# Designing an antibody Fv against a DUF86 domain-containing protein

The starting design is an antibody Fv that sits against a mostly helical face of a DUF86 domain-containing protein from Campylobacterota. All structures and outcomes here are computed, and none comes from an experiment.

Target: MDKANISELIHFILQSIHLIKERFAPINSSDDFLANNDGLMRLDAISMRLQSIGEALKNIDKKERDFLLQVADKTYWSKIIKTREILTHHYIDIDAETIYDICSEKLDELEDNILKLQSKL

Starting design: VH: QVQLQQSGPRLVRPSQTLSLTCAISGDSDSKVAKYDSWIRQSPSRGLEWLGRTYTWGWSANYYAVSVKSRITVNPDTSRNQFTLQLNSVTPEDTALYYCARRLGSRRRSGGFQYWGQGTLVTVSS VL: QSALTQPASVSGSPGQSITISCTGTSSDDVSLDSLSWYQQHPDKAPKVLLYDVNRRASGVSSRFSGSKSGNTASLTISGLQAEDQADYHCSSRTKSGVWVFGGGTKLTVL

Structure prediction before any mutation:
């Protein structure tokens, strides 16, 4: 039962990473997010997906406390889950520079770690 | 009222590591993204941004190309501080060093709104 | 090489308006949308005047205004006063996420 639920959350995270990469593909700097309505729509969509990834990770950790630790340390996961917490507050803004950095520098490592977790099911 | 207070040595020998600390007080606004930078000033190069860290962590640190191989900027959120380490210094690293905080938001990059008092660091034998 | 170019000096008389320019060397390297302006008096830390081109920082007089056209940002100081005599710096973020400063402009009030 818990393995099936964790499997669904992992698939959701992998799918969400794919969608973020598609929406990020035409963005060449953080300023592109702010240049026009298309950029702003991508920024908002990517931010929502990052929030959802953090929530899915929090739910995996809640269902199976040590599962995430098989692949990376607690600090690594806590930083990602913290990003979700900041994004859910209506009056806290992660700026375009932060979203750009996550998209350009962090998604490949996250995807690799999630694929490793999938292999442990 | 936000204040940035710098500390660290004023004289460093060539080839050693320059280490500075910036302590931040008076800020309780956890709702705003905070980018903490080191900036130095010399007569020959003017103001020179060196690098920055990010207070809540999943973002990368960024460094100026000119120092990227020698610099580390580290946050210490538990003490509300951040540090500069610049390795293998030469006399060309002699400068007035500032810490500064930039407040970003979703739609704005912001400016360096808060500055430390400055620390004149001399690199000499 | 320098990514933001400022004039070395400008001068004006009390009551006049002056403009200080900050020109990017390439739009691919520097975004002027993040352009900020700083005032620095002797022996003091820089103080932010404007950020994101034209947004005044808290407590900054409306005599200071900013604009951008093409690859050039401008700081305009109207109603020039003696205390406006200082160094003025522009800064902006590059595409790689690092920040750069212009060379600075010395304003003399005559």
């Amino acid at each position: 039962m818990d393995k099936a639920n964790i499997s669904e959350l992992i698939h959701f995270i992998l799918q969400s990473i794919h969608l973020i990469k598609e929406r990020f593909a035409p963005i060449n700097s953080s300023d592109d997010f702010l240049a026009n309505n298309d950029g702003l729509m991508r920024l908002d969509a990517i931010s929502m997906r990052l929030q959802s990834i953090g929530e899915a990770l929090k739910n995996i950790d809640k269902k199976e406390r040590d599962f995430l630790l098989q692949v990376a340390d607690k600090t690594y996961w806590s930083k990602i889950i913290k990003t979700r917490e900041i994004l859910t507050h209506h009056y806290i803004d992660i700026d375009a520079e932060t979203i750009y950095d996550i998209c350009s520098e962090k998604l490949d490592e996250l995807e690799d770690n999630i694929l490793k977790l999938q292999s442990k099911l | 009222q936000v204040q940035l207070q710098q500390s660290g040595p004023r004289l460093v020998r060539p080839s050693q590591t320059l280490s500075l600390t910036c302590a931040i007080s008076g800020d309780s606004d956890s709702k705003v993204a905070k980018y903490d930078s080191w900036i130095r000033q010399s007569p020959s190069r003017g103001l020179e941004w060196l690098g920055r860290t990010y207070t809540w962590g999943w973002s990368a640190n960024y460094y100026a190309v000119s120092v990227k191989s020698r610099i580390t900027v580290n946050p210490d959120t538990s003490r509300n501080q951040f540090t500069l380490q610049l390795n293998s210094v030469t006399p060309e690293d002699t400068a007035l060093y500032y810490c500064a905080r930039r407040l970003g938001s979703r739609r704005r990059s912001g400016g360096f709104q808060y500055w430390g008092q400055g620390t004149l660091v001399t690199v000499s034998s | 090489q320098s990514a933001l170019t400022q004039p070395a000096s400008v001068s004006g008389s009390p009551g006049q308006s002056i403009t200080i320019s900050c020109t990017g060397t390439s739009s691919d390297d520097v975004s002027l949308d993040s352009l900020s302006w700083y005032q620095q008096h002797p022996d003091k830390a820089p103080k932010v005047l404007l950020y994101d081109v034209n947004r005044r920082a808290s407590g900054v007089s409306s005599r200071f205004s900013g604009s951008k056209s093409g690859n050039t940002a401008s700081l305009t100081i109207s109603g020039l006063q003696a205390e406006d005599q200082a160094d003025y710096h522009c800064s902006s973020r590059t595409k790689s996420g690092v920040w750069v400063f212009g060379g600075g402009t010395k304003l003399t009030v005559l």

Numbering is sequential along each chain and follows no antibody scheme. The heavy chain makes most of the contacts. Its Trp58, in CDR-H2, lies among target Leu50, Lys79, Ile80, Ile102, Lys106 and Leu110. Heavy-chain Arg52 and Arg102 and light-chain Arg93 all form salt bridges with target Glu97, while heavy-chain Tyr35 rests against target Asp95 and Glu97.

## The acidic surface from target Asp31 to Glu105

Trial 1, heavy-chain p.Ala60Tyr, is predicted to be harmless but no improvement, so the starting design remains the baseline, the best design so far. The alanine's backbone hydrogen bond to target Asp101 gives way to tyrosine packing against target Asp101 and Glu105, apparently an even trade.

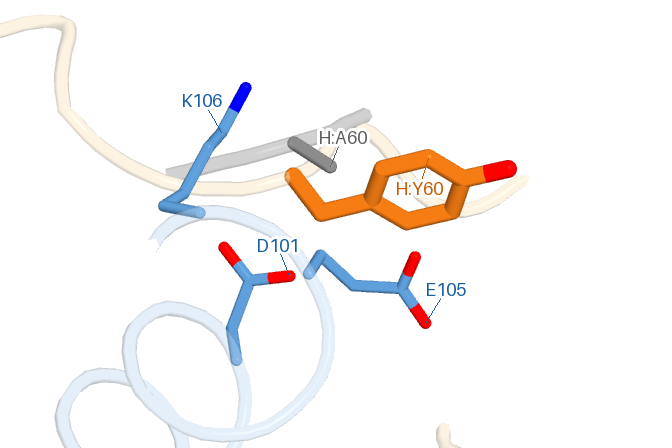
Heavy-chain p.Ala60Tyr, with the old side chain in gray, the new one in orange, and target Asp101, Glu105 and Lys106 in blue. Only one of the repeated predictions is pictured each time, with dashes for its possible hydrogen bonds; only those that persist from model to model count as bonds in the text.

Trial 2 combines heavy-chain p.Arg107His / light-chain p.Arg93Thr, comes out far behind in the prediction, and is dropped. In the baseline, heavy-chain Arg107 leans on target Leu40, and light-chain Arg93 hydrogen-bonds to target Ser30 and pairs with target Asp31 and Glu97. The variant cannot be placed reliably on the target. Losing those salt bridges is a plausible cause, though the two mutations are not separated.

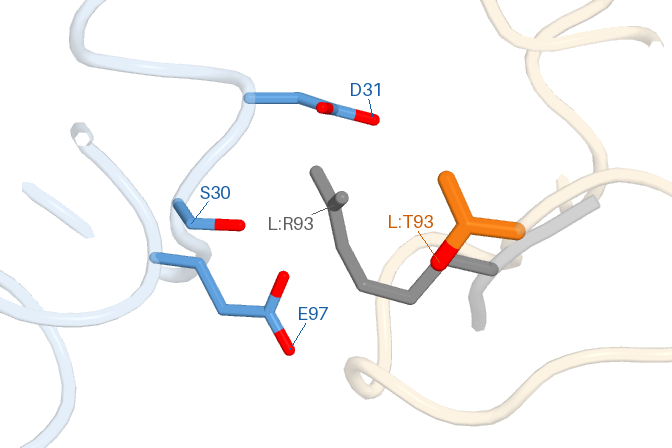
Light-chain p.Arg93Thr beside target Ser30, Asp31 and Glu97.

In trial 3, heavy-chain p.Arg108Lys / light-chain p.Ser31Thr comes out about level with the baseline, which stays. Heavy-chain Arg108 only grazes target Asp95, and the lysine finds no lasting partner. Light-chain Thr31 turns a faint contact with target Asp31 into a hydrogen bond, without a net gain for the pair.

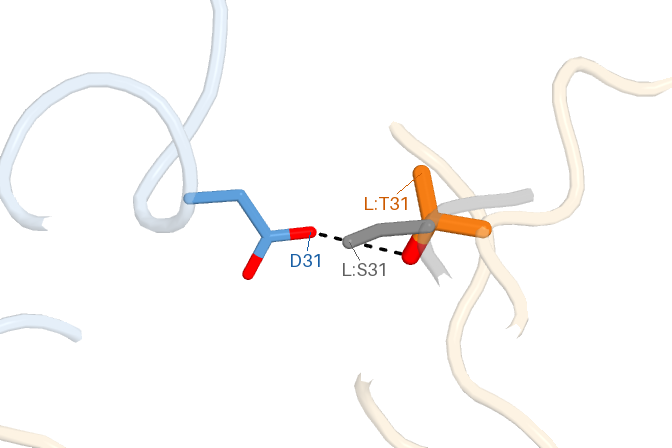
Light-chain p.Ser31Thr beside target Asp31.

Trial 4, heavy-chain p.Tyr35Thr / p.Ser105Gly, is predicted to be helpful and becomes the baseline. Threonine gives up the tyrosine's hydrogen bonds to target Asp95 and Thr98, while heavy-chain position 105 skims the target loop around Asp93 both before and after. Elsewhere, heavy-chain Tyr54 gains hydrogen bonds to target Glu97 and Asp101, and heavy-chain Tyr62 loses its own to Asp101. The mutated residues' contacts do not explain the gain; perhaps smaller side chains let their neighbours settle closer.

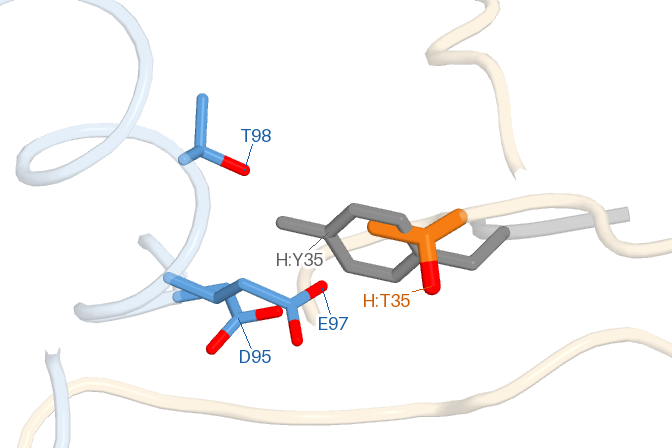
Heavy-chain p.Tyr35Thr with target Asp95, Glu97 and Thr98.

## The hydrophobic pocket and its surroundings

With heavy-chain p.Trp58Gly / light-chain p.Ser31Lys, the design of trial 5 is expected to be a much weaker binder and is set aside. Heavy-chain Trp58 fills the pocket lined by target Ile80, Ile102 and Leu110, whereas light-chain Ser31 only brushes target Asp31. No dependable pose emerges for the variant. Glycine would leave the pocket empty, a likely cause, but the lysine may contribute.

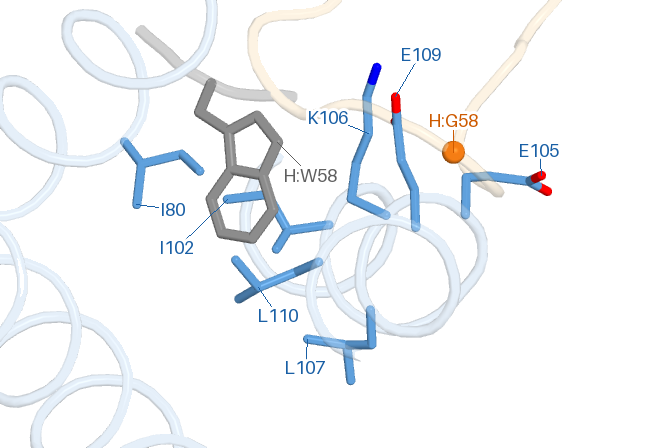
Heavy-chain p.Trp58Gly, laid onto the earlier design's pose, among target Ile80, Ile102, Lys106 and Leu110.

Trial 6 introduces heavy-chain p.Ala33Phe / p.Thr35Lys / p.Ala60Leu and comes out ahead in the prediction, so all three are carried forward. Where alanine hardly reaches the target, phenylalanine lies across target Thr83, Ile86, Leu87, Asp95 and Thr98. Lysine replaces the threonine's glancing contacts with salt bridges to target Asp95 and Glu97 and a hydrogen bond to Thr98. Leucine extends its position's contact from target Glu105 to Asp101 and Lys106. Both added nonpolar burial and complementary charge could help, and no single mutation can take the credit.

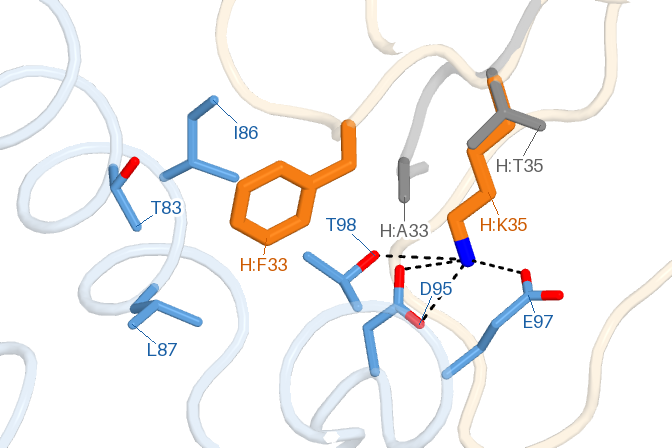
Heavy-chain p.Ala33Phe / p.Thr35Lys, with the old binder laid onto the new pose, near target Thr83, Ile86, Leu87, Asp95, Glu97 and Thr98.

Heavy-chain p.Arg52Lys / p.Arg107Leu, trial 7, is predicted to be harmful and is not kept. The lysine preserves the salt bridges to target Glu97 and Asp101. The leucine, however, loses most of the arginine's packing against target Leu34 and Leu40, along with a backbone hydrogen bond to target Asp93, and heavy-chain Arg108 also comes off Leu34. This suggests that CDR-H3 loosens, although the lysine is not cleared of blame.

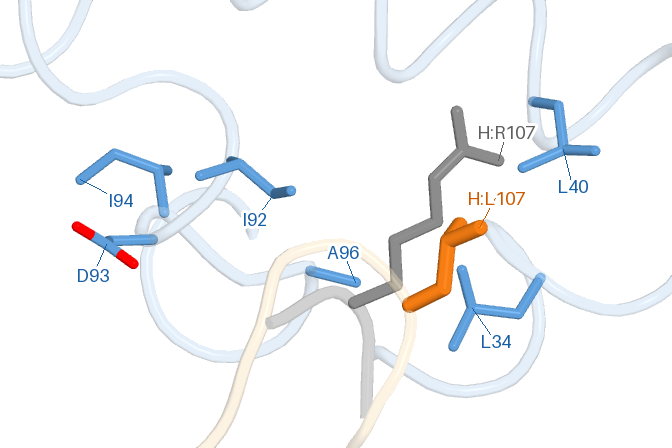
Heavy-chain p.Arg107Leu near target Leu34, Leu40 and Asp93.

Trial 8, heavy-chain p.Trp56Asp / p.Ser59Gly, gives a design expected to be a stronger binder, and it becomes the baseline. The tryptophan rests on target Ile86; the aspartate instead lies against target Lys82, whose charge complements it. Glycine keeps the serine's backbone hydrogen bond to target Lys106. Heavy-chain Trp58 now reaches target Leu50 and gains a backbone hydrogen bond to Lys106, so a less bulky, more flexible loop may seat it better. Meanwhile, heavy-chain Arg108 takes over the salt bridge to target Asp31 from light-chain Arg93.

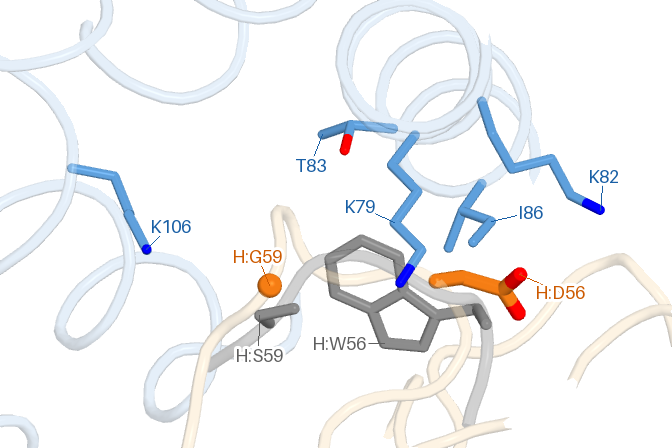
Heavy-chain p.Trp56Asp / p.Ser59Gly with target Lys79, Lys82, Thr83, Ile86 and Lys106.

## Around target Glu97 and Asp101

In trial 9, heavy-chain p.Arg102Tyr falls behind in the prediction, and the arginine stays. Its salt bridge with target Glu97 shrinks to a marginal tyrosine contact, and heavy-chain Arg108 loses its hold on target Asp31 and Leu34. As a lone mutation, this points to a need for the arginine, probably for its charge and perhaps to position CDR-H3.

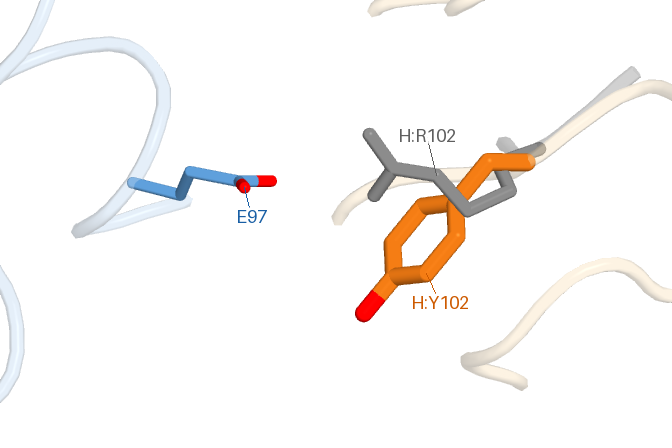
Heavy-chain p.Arg102Tyr beside target Glu97.

Light-chain p.Trp99Tyr, trial 10, is predicted to be helpful and joins the baseline. Tryptophan scarcely meets target Glu97, whereas tyrosine hydrogen-bonds to it. Heavy-chain Tyr54 regains its packing against target Asp101, although heavy-chain Arg52 loses its salt bridge to Glu97. A hydroxyl seems to suit this carboxylate where it can reach it and replaces only a faint contact.

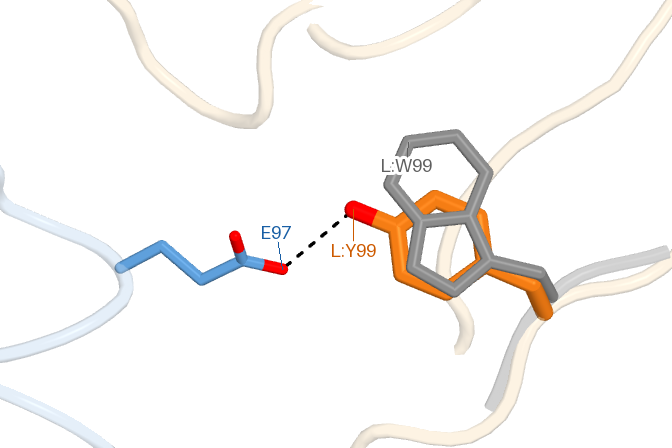
Light-chain p.Trp99Tyr beside target Glu97.

Trial 11, heavy-chain p.Val32Arg / p.Tyr54Ile, is predicted to be very harmful and is discarded. The valine sits against target His90, but arginine merely grazes target Ile86. Isoleucine lacks the tyrosine's reach and hydroxyl, losing close packing with target Thr98 and Asp101 and the hydrogen bond to the latter. CDR-H2 also loses polar contacts with target Lys79, Lys82 and Lys106, suggesting that one or both mutations displace the loop.

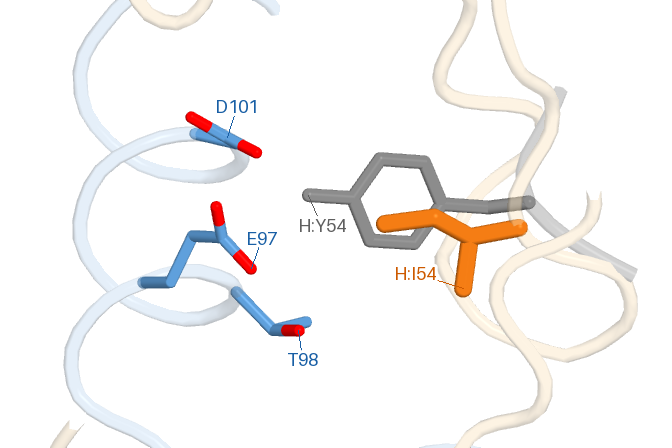
Heavy-chain p.Tyr54Ile with target Glu97, Thr98 and Asp101.

Trial 12 makes heavy-chain p.Arg102Asn / light-chain p.Arg93His; the result is expected to be a weaker binder, so the baseline holds. Both arginines pair with target Glu97, and the light-chain one also bonds to target Ser30 and Asp101. Asparagine makes no consistent contact and histidine only slight ones. Heavy-chain Arg52 recovers its bridge to Glu97, apparently too little to offset two shorter, largely uncharged side chains.

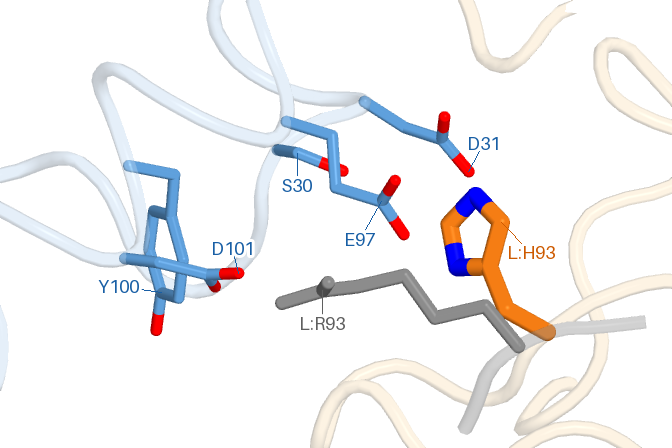
Light-chain p.Arg93His with target Ser30, Asp31, Glu97, Tyr100 and Asp101.

## The CDR-H2 tip and the light-chain edge

In trial 13, heavy-chain p.Trp58Leu / light-chain p.Tyr99Lys comes out far behind in the prediction and is dropped. Leucine keeps the backbone hydrogen bond to target Lys106 but loses the tryptophan's pocket packing and its hydrogen bond to target Thr83. It is probably too small for the site. Lysine, despite its charge, does not take up the tyrosine's contact with target Glu97, and either loss may matter.

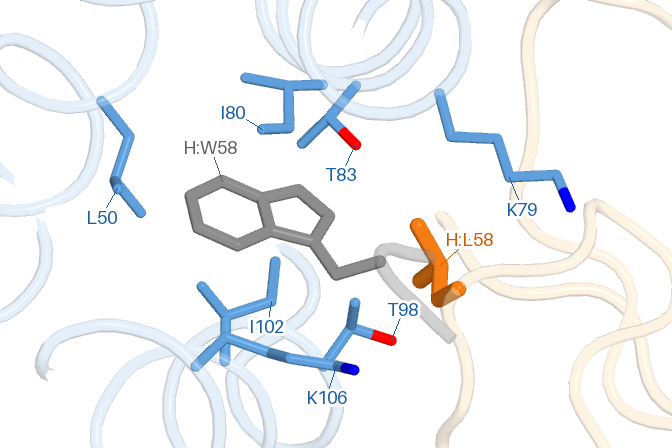
Heavy-chain p.Trp58Leu among target Leu50, Ile80, Thr83, Ile102 and Lys106.

Trial 14, heavy-chain p.Gly57Glu, is predicted to be harmful, and glycine is retained. Glycine just brushes target Lys79; glutamate also skims target Lys82 and Ile86 but forms no salt bridge. Heavy-chain Thr55 and Gly59 lose their backbone hydrogen bonds to target Lys79 and Lys106, respectively. The loop may depend on a backbone shape that glycine adopts more easily.

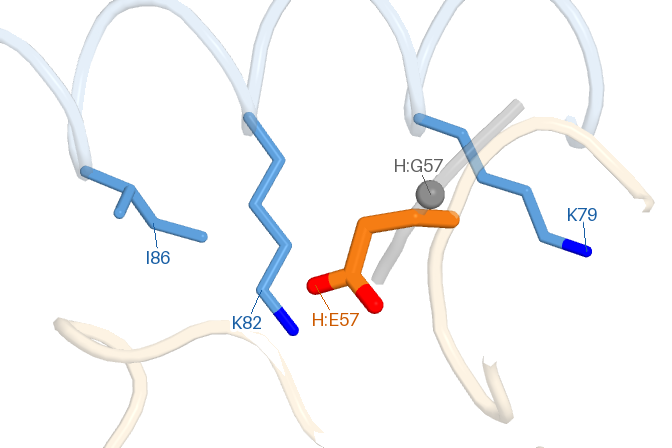
Heavy-chain p.Gly57Glu near target Lys79, Lys82 and Ile86.

Carrying heavy-chain p.Ser109Asn / light-chain p.Ser31Arg, the design of trial 15 is expected to be a much weaker binder and is not kept. Asparagine presses against target Glu97, which the heavy-chain serine hardly reaches. Arginine trades the light-chain serine's hydrogen bond to target Asp31 for a hydrogen bond to target Ser29 and a salt bridge with target Asp32. Heavy-chain Arg108 also loses its bridge to Asp31. Those losses, or crowding at Glu97, may be responsible, but the contacts do not readily explain so large a drop.

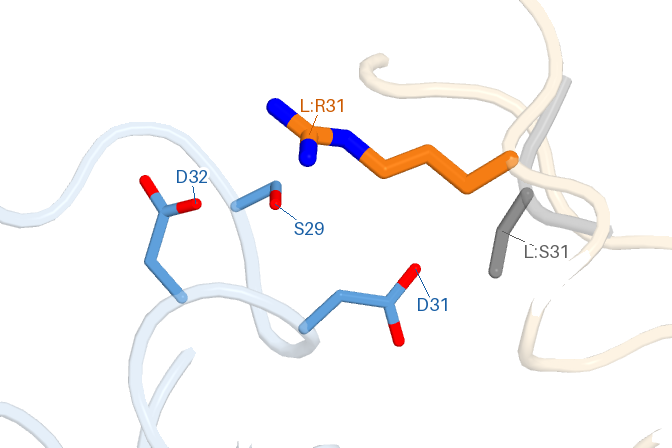
Light-chain p.Ser31Arg with target Ser29, Asp31 and Asp32.

## The whole interface

The best design is the baseline set in trial 10, which comes out far ahead of the start in the prediction and has a confidently modelled interface. Relative to the start, it carries heavy-chain p.Ala33Phe / p.Tyr35Lys / p.Trp56Asp / p.Ser59Gly / p.Ala60Leu / p.Ser105Gly and light-chain p.Trp99Tyr.

Final design: VH: QVQLQQSGPRLVRPSQTLSLTCAISGDSDSKVFKKDSWIRQSPSRGLEWLGRTYTDGWGLNYYAVSVKSRITVNPDTSRNQFTLQLNSVTPEDTALYYCARRLGGRRRSGGFQYWGQGTLVTVSS VL: QSALTQPASVSGSPGQSITISCTGTSSDDVSLDSLSWYQQHPDKAPKVLLYDVNRRASGVSSRFSGSKSGNTASLTISGLQAEDQADYHCSSRTKSGVYVFGGGTKLTVL

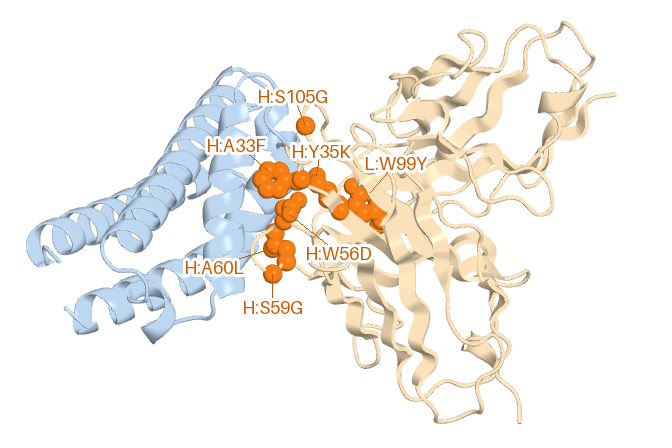
The final complex, with the target in pale blue, the binder in pale orange and side chains that differ from the start as orange spheres.

The predictions favor a large aromatic anchor, heavy-chain Trp58, in the pocket formed by target Leu50, Ile80, Ile102 and Leu110. Around it they favor a compact heavy-chain loop, with Gly57, Gly59 and an Asp56 that faces target Lys82. Heavy-chain Phe33 and Leu60 add nonpolar packing against the helices. Of these positions, only 57 is tested alone.

At target Asp95, Glu97 and Asp101, the predictions favor long, positively charged side chains (heavy-chain Lys35, Arg52 and Arg102, and light-chain Arg93) together with tyrosine hydroxyls (heavy-chain Tyr54 and light-chain Tyr99). Single mutations directly support heavy-chain Arg102 and light-chain Tyr99.

They disfavor designs that shrink the anchor, put glutamate at heavy-chain position 57, replace heavy-chain Val32 and Tyr54 together, or remove arginine from heavy-chain positions 102 and 107 or light-chain position 93. Both designs with a long basic residue at light-chain position 31 also fall far behind, though each carries a second mutation. A complementary charge nearby appears insufficient: the side chain also has to reach its partner while leaving the neighbouring loops in place.